Substitutions in an antibody Fv against a DUF3303 protein

The binder covers a mixed surface on a DUF3303 domain-containing protein from a Solirubrobacterales bacterium. Acidic helices lie beside strands that expose tryptophan, valine and backbone groups, with an acidic tail nearby. The heavy chain (HC) mainly meets the acids, while the light chain (LC) covers the nonpolar patch.

Target sequence: MIDVEYRAWISIPNFPSAEGDAWEPFIDYMEAAHGEFGPVLGWESGRLANLVMSTDAESPTEAAQVLFAAAADGLRAVDLVDLYPSAVKIELAEDEPVPA

Starting Fv: VH: QVQLQQSDAELVKPGASVKISCKASGYNLTSSYIHWVKQKPEQGLEWIGYIRLDNGKTKYNEKFKGKATLTADKSSSTAYMQLNSLTSEDSAVYFCKMGNSRYWGQGTTLTVSS VL: DIVMTQSQKFMSTSLGNRVSVTCKASQNINFLLAWFQQKPGQSPKTLIYSASLRQSGVPDRFTGSGSGTDFTLTINNVQSEDLAEYFCQQSYSTPWTFGGGTKLEIK

Co-folded model of the target and the binder:
Amino acid sequence: MIDVEYRAWISIPNFPSAEGDAWEPFIDYMEAAHGEFGPVLGWESGRLANLVMSTDAESPTEAAQVLFAAAADGLRAVDLVDLYPSAVKIELAEDEPVPA
Amino acid sequence: QVQLQQSDAELVKPGASVKISCKASGYNLTSSYIHWVKQKPEQGLEWIGYIRLDNGKTKYNEKFKGKATLTADKSSSTAYMQLNSLTSEDSAVYFCKMGNSRYWGQGTTLTVSS
Amino acid sequence: DIVMTQSQKFMSTSLGNRVSVTCKASQNINFLLAWFQQKPGQSPKTLIYSASLRQSGVPDRFTGSGSGTDFTLTINNVQSEDLAEYFCQQSYSTPWTFGGGTKLEIK
């Protein structure tokens, strides 16, 4: 047994408003470039953007490194380079979160 | 613009098998998941499973294991769903959708009739 | 399995009114909820992604709200083209499950 599936909830403070132009290009890029991670963007409690992704990894640390790199790539791709994750929650995935 | 084009409607006999296709076109979609959904008239929607186009990784709703087999042709960006041992309960419209995006195929109507 | 409940199967309203379609999950699903519109004879169309994110091309009179277990799709200034069935779907855990749908009629 080498890999286990992890799901990460990556908080991105100050992500532009859900009503703005930034979220859709961001998630479109994430789906195209990093679709294997099943990226889903949403707002926890309406104020804090979270990017949810999953990957197989040998450890939660490895999963975090891979998923953070993907998130950073997406932020760069849509010119949001000043944004960064403030927190991450990593859990074992019972089922893969895949957007509807 | 992403588009999902499904194969034409099928009329088949009980006990037969059928293979429904879903061709994705548009932006780079190789890492995308294709999901399959069943809808009977005047009834709810049921998720069948998904396949990832680039590596064929699948996951199934337990209810459909043994009934449905999902495959993909990476070079043509086409996902396939084979339905086996067909009965009248399998008569439905079947949709594919891009799981990580927001696009649905047009549906494929399957009619199983003696 | 996570059960998604839309308690109203039918709703009737007049042009210009506001309506709210509700969806309740049997457990906390955070924001992993989508709303779809399906007109007779058509495939579903995604309206709302992640509980509150409106898809490109969807009129701004459609809004999604809620998180956790209670979700609402609000349609302001209802138009004749809004005659459709609306249903929610959770993507928190497999099997993905759909609400039973709410049919909106415009009198």

All structures and binding changes here are computed predictions, not measurements. Numbering is sequential along each chain, and residues without an HC or LC label belong to the target.

1. HC S31E with LC R54Y/S56D ranks far lower than the starting design, which remains the running best. Originally, HC Ser31 hydrogen-bonds to Glu36 and the LC Ser56 backbone to Glu24. The variant cannot be placed reliably on the target, so repulsion between these glutamates and the new acids is only a plausible explanation.

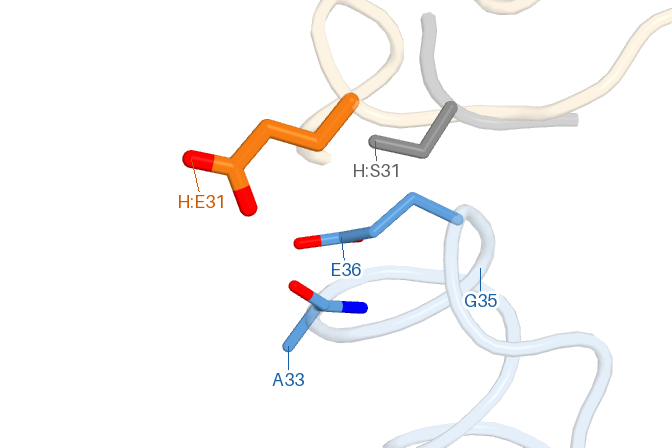
HC S31E near Ala33, Gly35 and Glu36, with the old side chain gray, the new one orange and target residues blue. Throughout, dashed lines are the polar contacts of just the one model drawn; the text follows the consensus of the predictions, so the two can differ.

2. LC S93Y is predicted to bind better and becomes the running best. The serine in CDR-L3 only grazes Asp95, whereas the tyrosine rests against Glu94. The larger side chain probably helps by covering more of the target's tail.

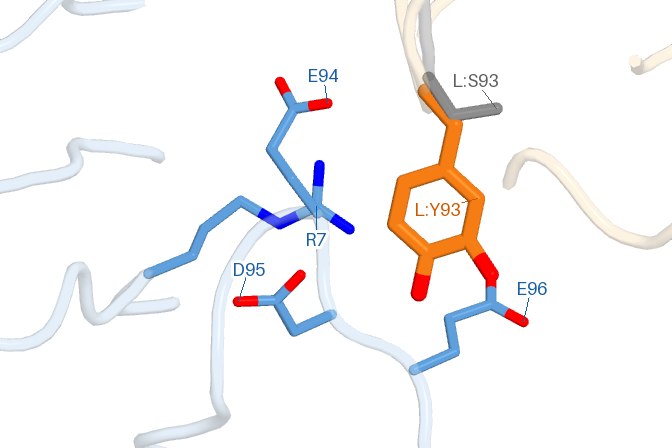
LC S93Y with Arg7, Glu94, Asp95 and Glu96.

3. HC S101K ranks lower and is dropped. The lysine gives an idle CDR-H3 position a salt bridge to Glu31, and HC Arg52 gains a hydrogen bond to the Glu36 backbone. However, HC Tyr27 leaves Ala32 and LC Phe31 leaves Glu44, losses that may outweigh the gains.

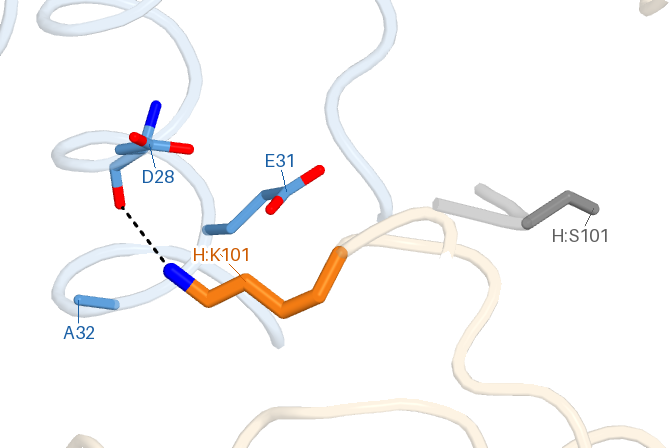
HC S101K near Asp28, Glu31 and Ala32, with the old binder laid onto the new pose.

4. HC S31K/S101K with LC N30H ranks higher and is carried forward. HC Lys31 keeps the serine's contacts with Glu36, adding a salt bridge to it and a hydrogen bond to the Ala33 backbone. HC Lys101 now pairs with Asp28, taking over from HC Arg102. LC His30 stays against Trp9 and gains a hydrogen bond to Glu44, while HC Asn100 engages Glu31. Cations and hydrogen-bond donors suit these acids, although HC S101K alone ranks lower, and the gain belongs to the combination.

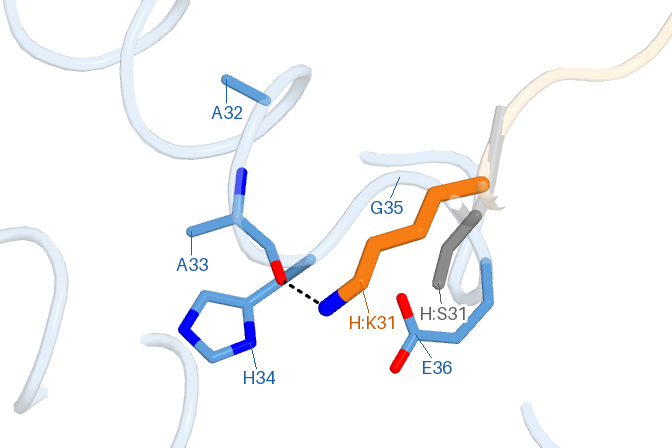
HC S31K beside the stretch from Ala32 to Glu36.

5. With LC S91N, the design is predicted to bind worse, so the serine stays. It has no lasting target contact, and the asparagine merely brushes Val40. Meanwhile, HC Arg52 and HC Asn100 lose hydrogen bonds to the target backbone, and HC Lys57 loses its salt bridge to Glu5, suggesting an indirect cost.

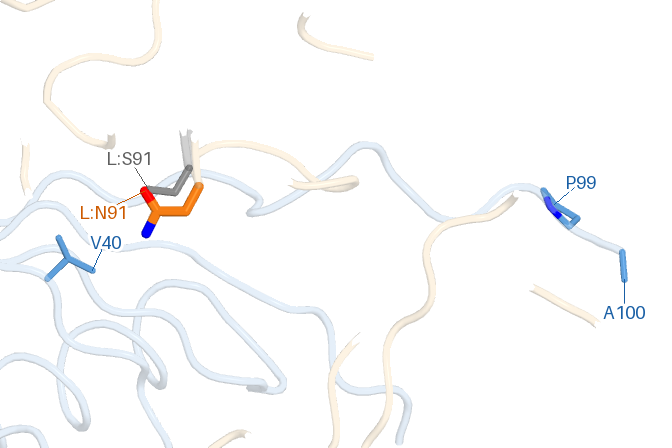
LC S91N with Val40, Pro99 and Ala100.

6. HC I34M with LC I29V/W96Y ranks about level with the running best and is not kept. Neither HC position 34 nor LC position 29 engages the target before or after. LC Tyr96 adds a hydrogen bond to Glu94 where tryptophan has no steady partner, without evident net benefit.

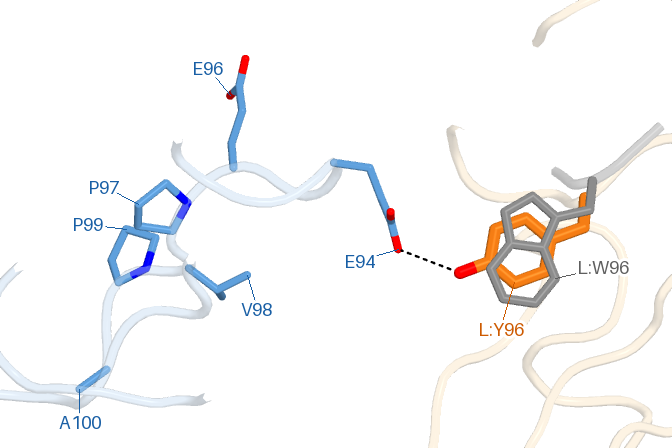
LC W96Y beside the tail from Glu94 to Ala100.

7. HC Y33V/H35V with LC S50W ranks far lower and is discarded. Valine loses the hydrogen bond from HC Tyr33 to the Glu36 backbone, while HC position 35 remains out of contact. LC Trp50 lies against Ile27, Pro39, Val40 and Leu41 but gives up the serine's bond to the Leu41 backbone. Added nonpolar contact apparently cannot replace these polar anchors.

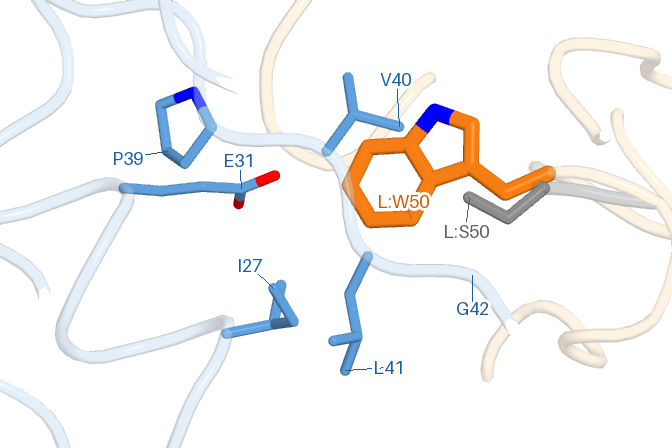
LC S50W with Ile27, Pro39, Val40 and Leu41.

8. HC R52K/D54A with LC W96Y is predicted to bind better, giving a new running best. HC Lys52 holds the Glu36 backbone as arginine does, HC Ala54 comes just within reach of Glu36, and HC Tyr33 gains contact with Gly38. LC Tyr96 has no stable target partner this time. Removing an acid near Glu36 may ease repulsion, but that substitution is not tested alone.

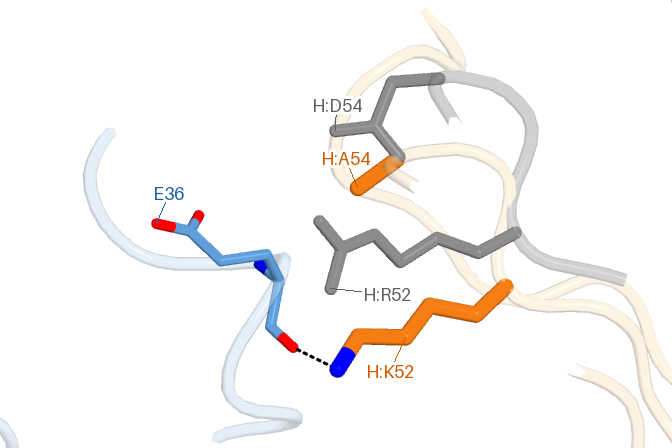
HC R52K/D54A beside Glu36.

9. HC K59F with LC R54L/Y92W ranks lower, leaving the running best in place. HC Phe59 still touches Asp95 but cannot form the lysine's salt bridges to Glu5 and Asp95, a likely cost. LC Trp92 preserves the tyrosine's contacts with Arg7 and Trp9, although LC Leu32 loses Trp9. LC position 54 stays marginal beside Trp23.

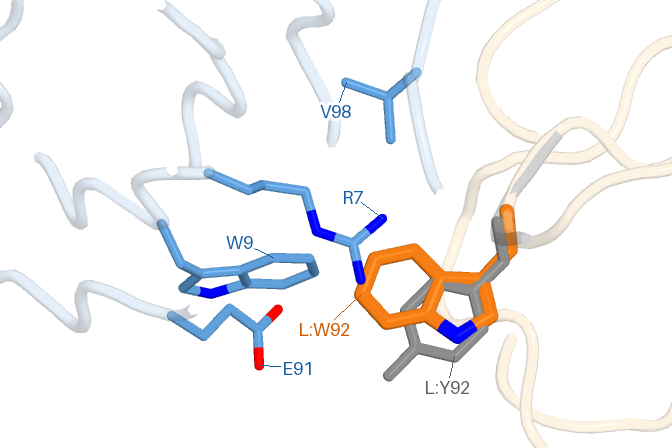
LC Y92W with Arg7, Trp9, Glu91 and Val98.

10. Predicted binding is worse for HC K52S/R102F with LC L53R, which is set aside. The HC substitutions remove the hydrogen bond from position 52 to the Glu36 backbone and the salt bridge to Glu31. LC Arg53 pairs with Glu24 but surrenders the leucine's contacts with Ala18 and Trp43. The new charge pair seems insufficient compensation.

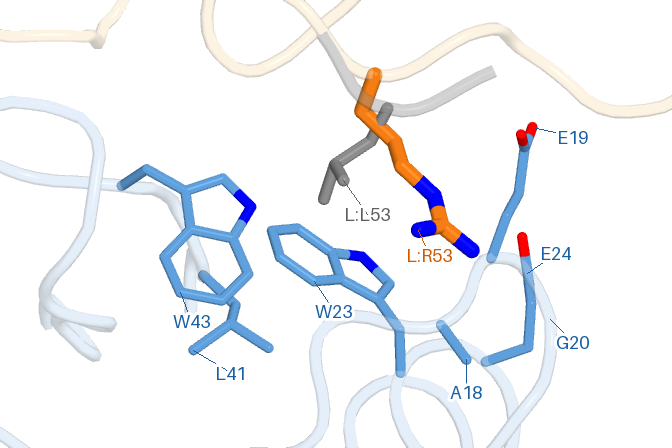
LC L53R with Ala18, Trp23, Glu24 and Trp43.

11. LC F31T ranks far lower, and phenylalanine is retained. Its ring sits among Trp9, Gly42, Trp43, Glu44, Asn50 and Val52, whereas threonine only skims Gly42 to Glu44. HC Lys52 also loses Glu36, and HC Lys59 its salt bridge to Asp95. This lone substitution suggests that filling the patch on the strands steadies the wider interface.

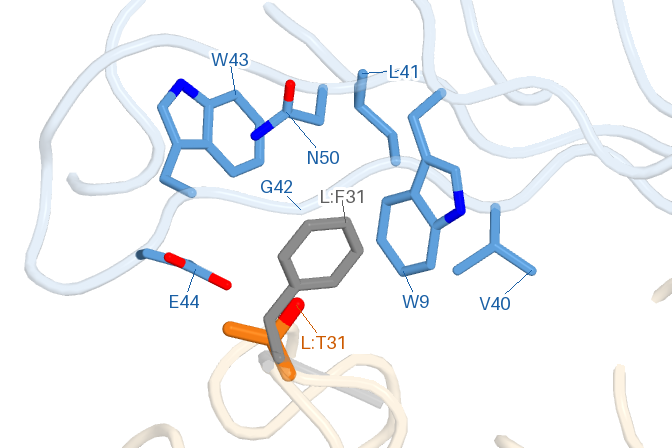
LC F31T with Trp9, Gly42, Trp43, Glu44 and Asn50.

12. HC K31H/K57R with LC S50L is predicted to bind far worse and is dropped. HC His31 lacks the lysine's bonds to Glu36 and the Ala33 backbone, while HC Arg57 preserves the salt bridges to Glu5 and Asp56. LC Leu50 exchanges the Leu41 hydrogen bond for contact with Val40. The binder shifts, perhaps because of these lost anchors, and HC Tyr33 meets Val98 and Pro99.

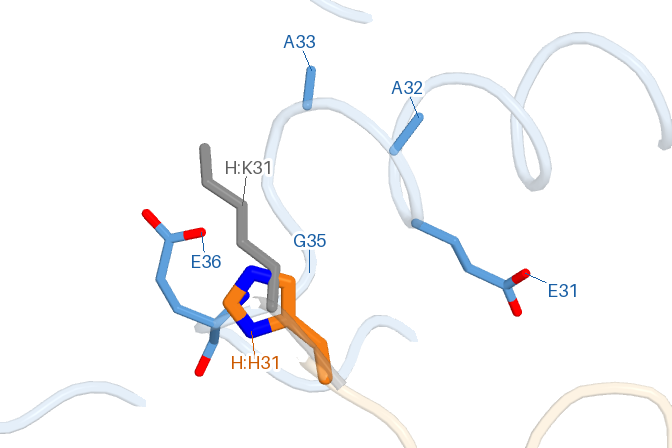
HC K31H with Ala33, Gly35 and Glu36.

13. HC Y33G/K52L with LC L32P ranks lower and is not kept. Both HC positions lose their hydrogen bonds to the Glu36 backbone, though the leucine still touches that residue. LC Pro32 keeps Val40 but loses Trp9, and the binder moves. Missing side-chain donors and altered loop shapes could both contribute.

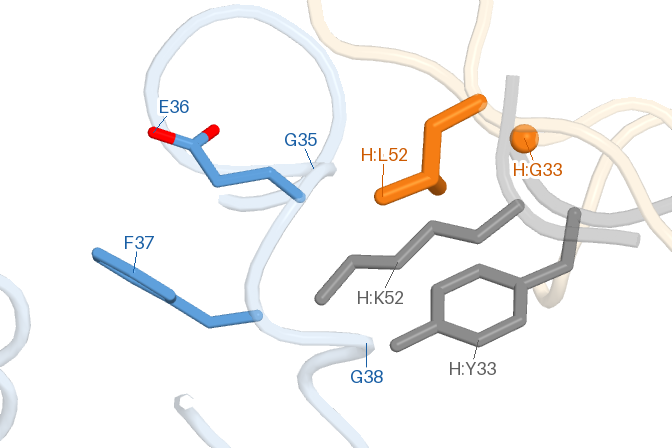
HC Y33G/K52L beside Gly35, Glu36, Phe37 and Gly38.

14. HC K31H with LC S50I/S56G ranks far below the running best, which stands. HC His31 bonds to the Glu36 backbone but loses the salt bridge and the link to Ala33. LC Ile50 contacts Trp23 and Gly42 instead of bonding to Leu41, and LC Gly56 loses only a faint touch on Glu24. The binder shifts much as in trial 12, implicating the shared positions without separating them.

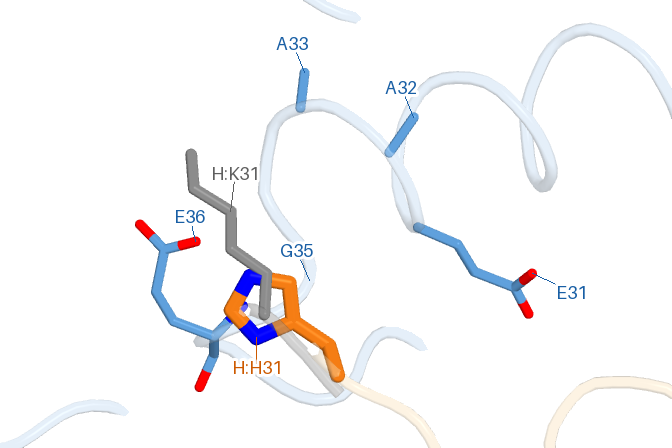
HC K31H with Glu31, Ala33, Gly35 and Glu36.

15. LC S50D/S56M/Y93F is predicted to bind far worse and is discarded. LC Asp50 touches Leu41 without the serine's hydrogen bond, plausibly placing a charge in unfavorable surroundings. LC Met56 remains peripheral near Glu24, and the ring at LC position 93 trades Pro97 for Asp95. HC Tyr33 again loses its Glu36 bond and meets the tail, this time with HC Lys31 intact, which casts suspicion on the loss of LC Ser50.

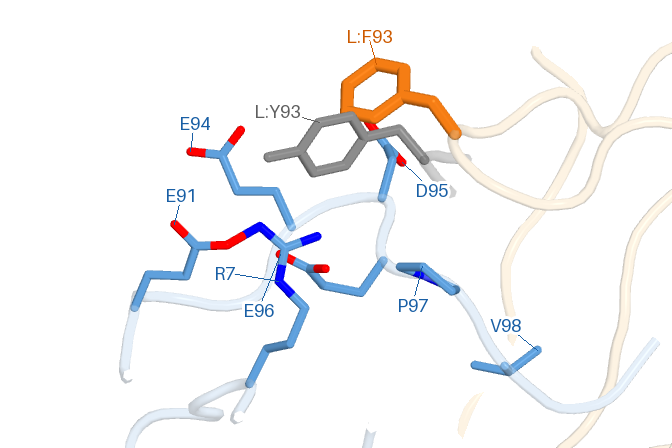
LC Y93F with Arg7, Glu94, Asp95 and Pro97.

The best design overall comes from trial 8 and ranks far higher than the start. It carries HC S31K/R52K/D54A/S101K and LC N30H/S93Y/W96Y.

Final Fv: VH: QVQLQQSDAELVKPGASVKISCKASGYNLTKSYIHWVKQKPEQGLEWIGYIKLANGKTKYNEKFKGKATLTADKSSSTAYMQLNSLTSEDSAVYFCKMGNKRYWGQGTTLTVSS VL: DIVMTQSQKFMSTSLGNRVSVTCKASQNIHFLLAWFQQKPGQSPKTLIYSASLRQSGVPDRFTGSGSGTDFTLTINNVQSEDLAEYFCQQSYYTPYTFGGGTKLEIK

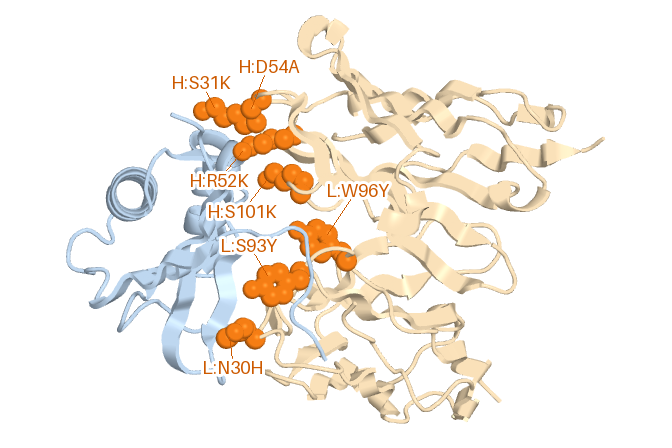
The final complex, with the target pale blue, the binder pale orange and side chains that differ from the start as orange spheres.

Against this target, the predictions favor a nonpolar LC center flanked by positive HC side chains. The clearest preference is for a large hydrophobic ring at LC position 31, against Trp9 and Trp43. LC Leu32, LC Leu53 and LC Tyr92 extend that cover, LC His30 bonds to Glu44, and LC Tyr93 reaches the tail. LC position 50 appears to need a small hydroxyl side chain for the Leu41 backbone: every replacement tried ranks far lower, though always alongside other substitutions.

On the HC, the favored pattern is hydrogen-bond donors at positions 33 and 52 for the Glu36 backbone, with cations at 31, 57, 59, 101 and 102 facing the acids. The predictions argue against adding acids near the target's glutamates, shrinking LC Phe31, or trading polar anchors for nonpolar bulk. Even a new salt bridge may not pay if contacts elsewhere are lost.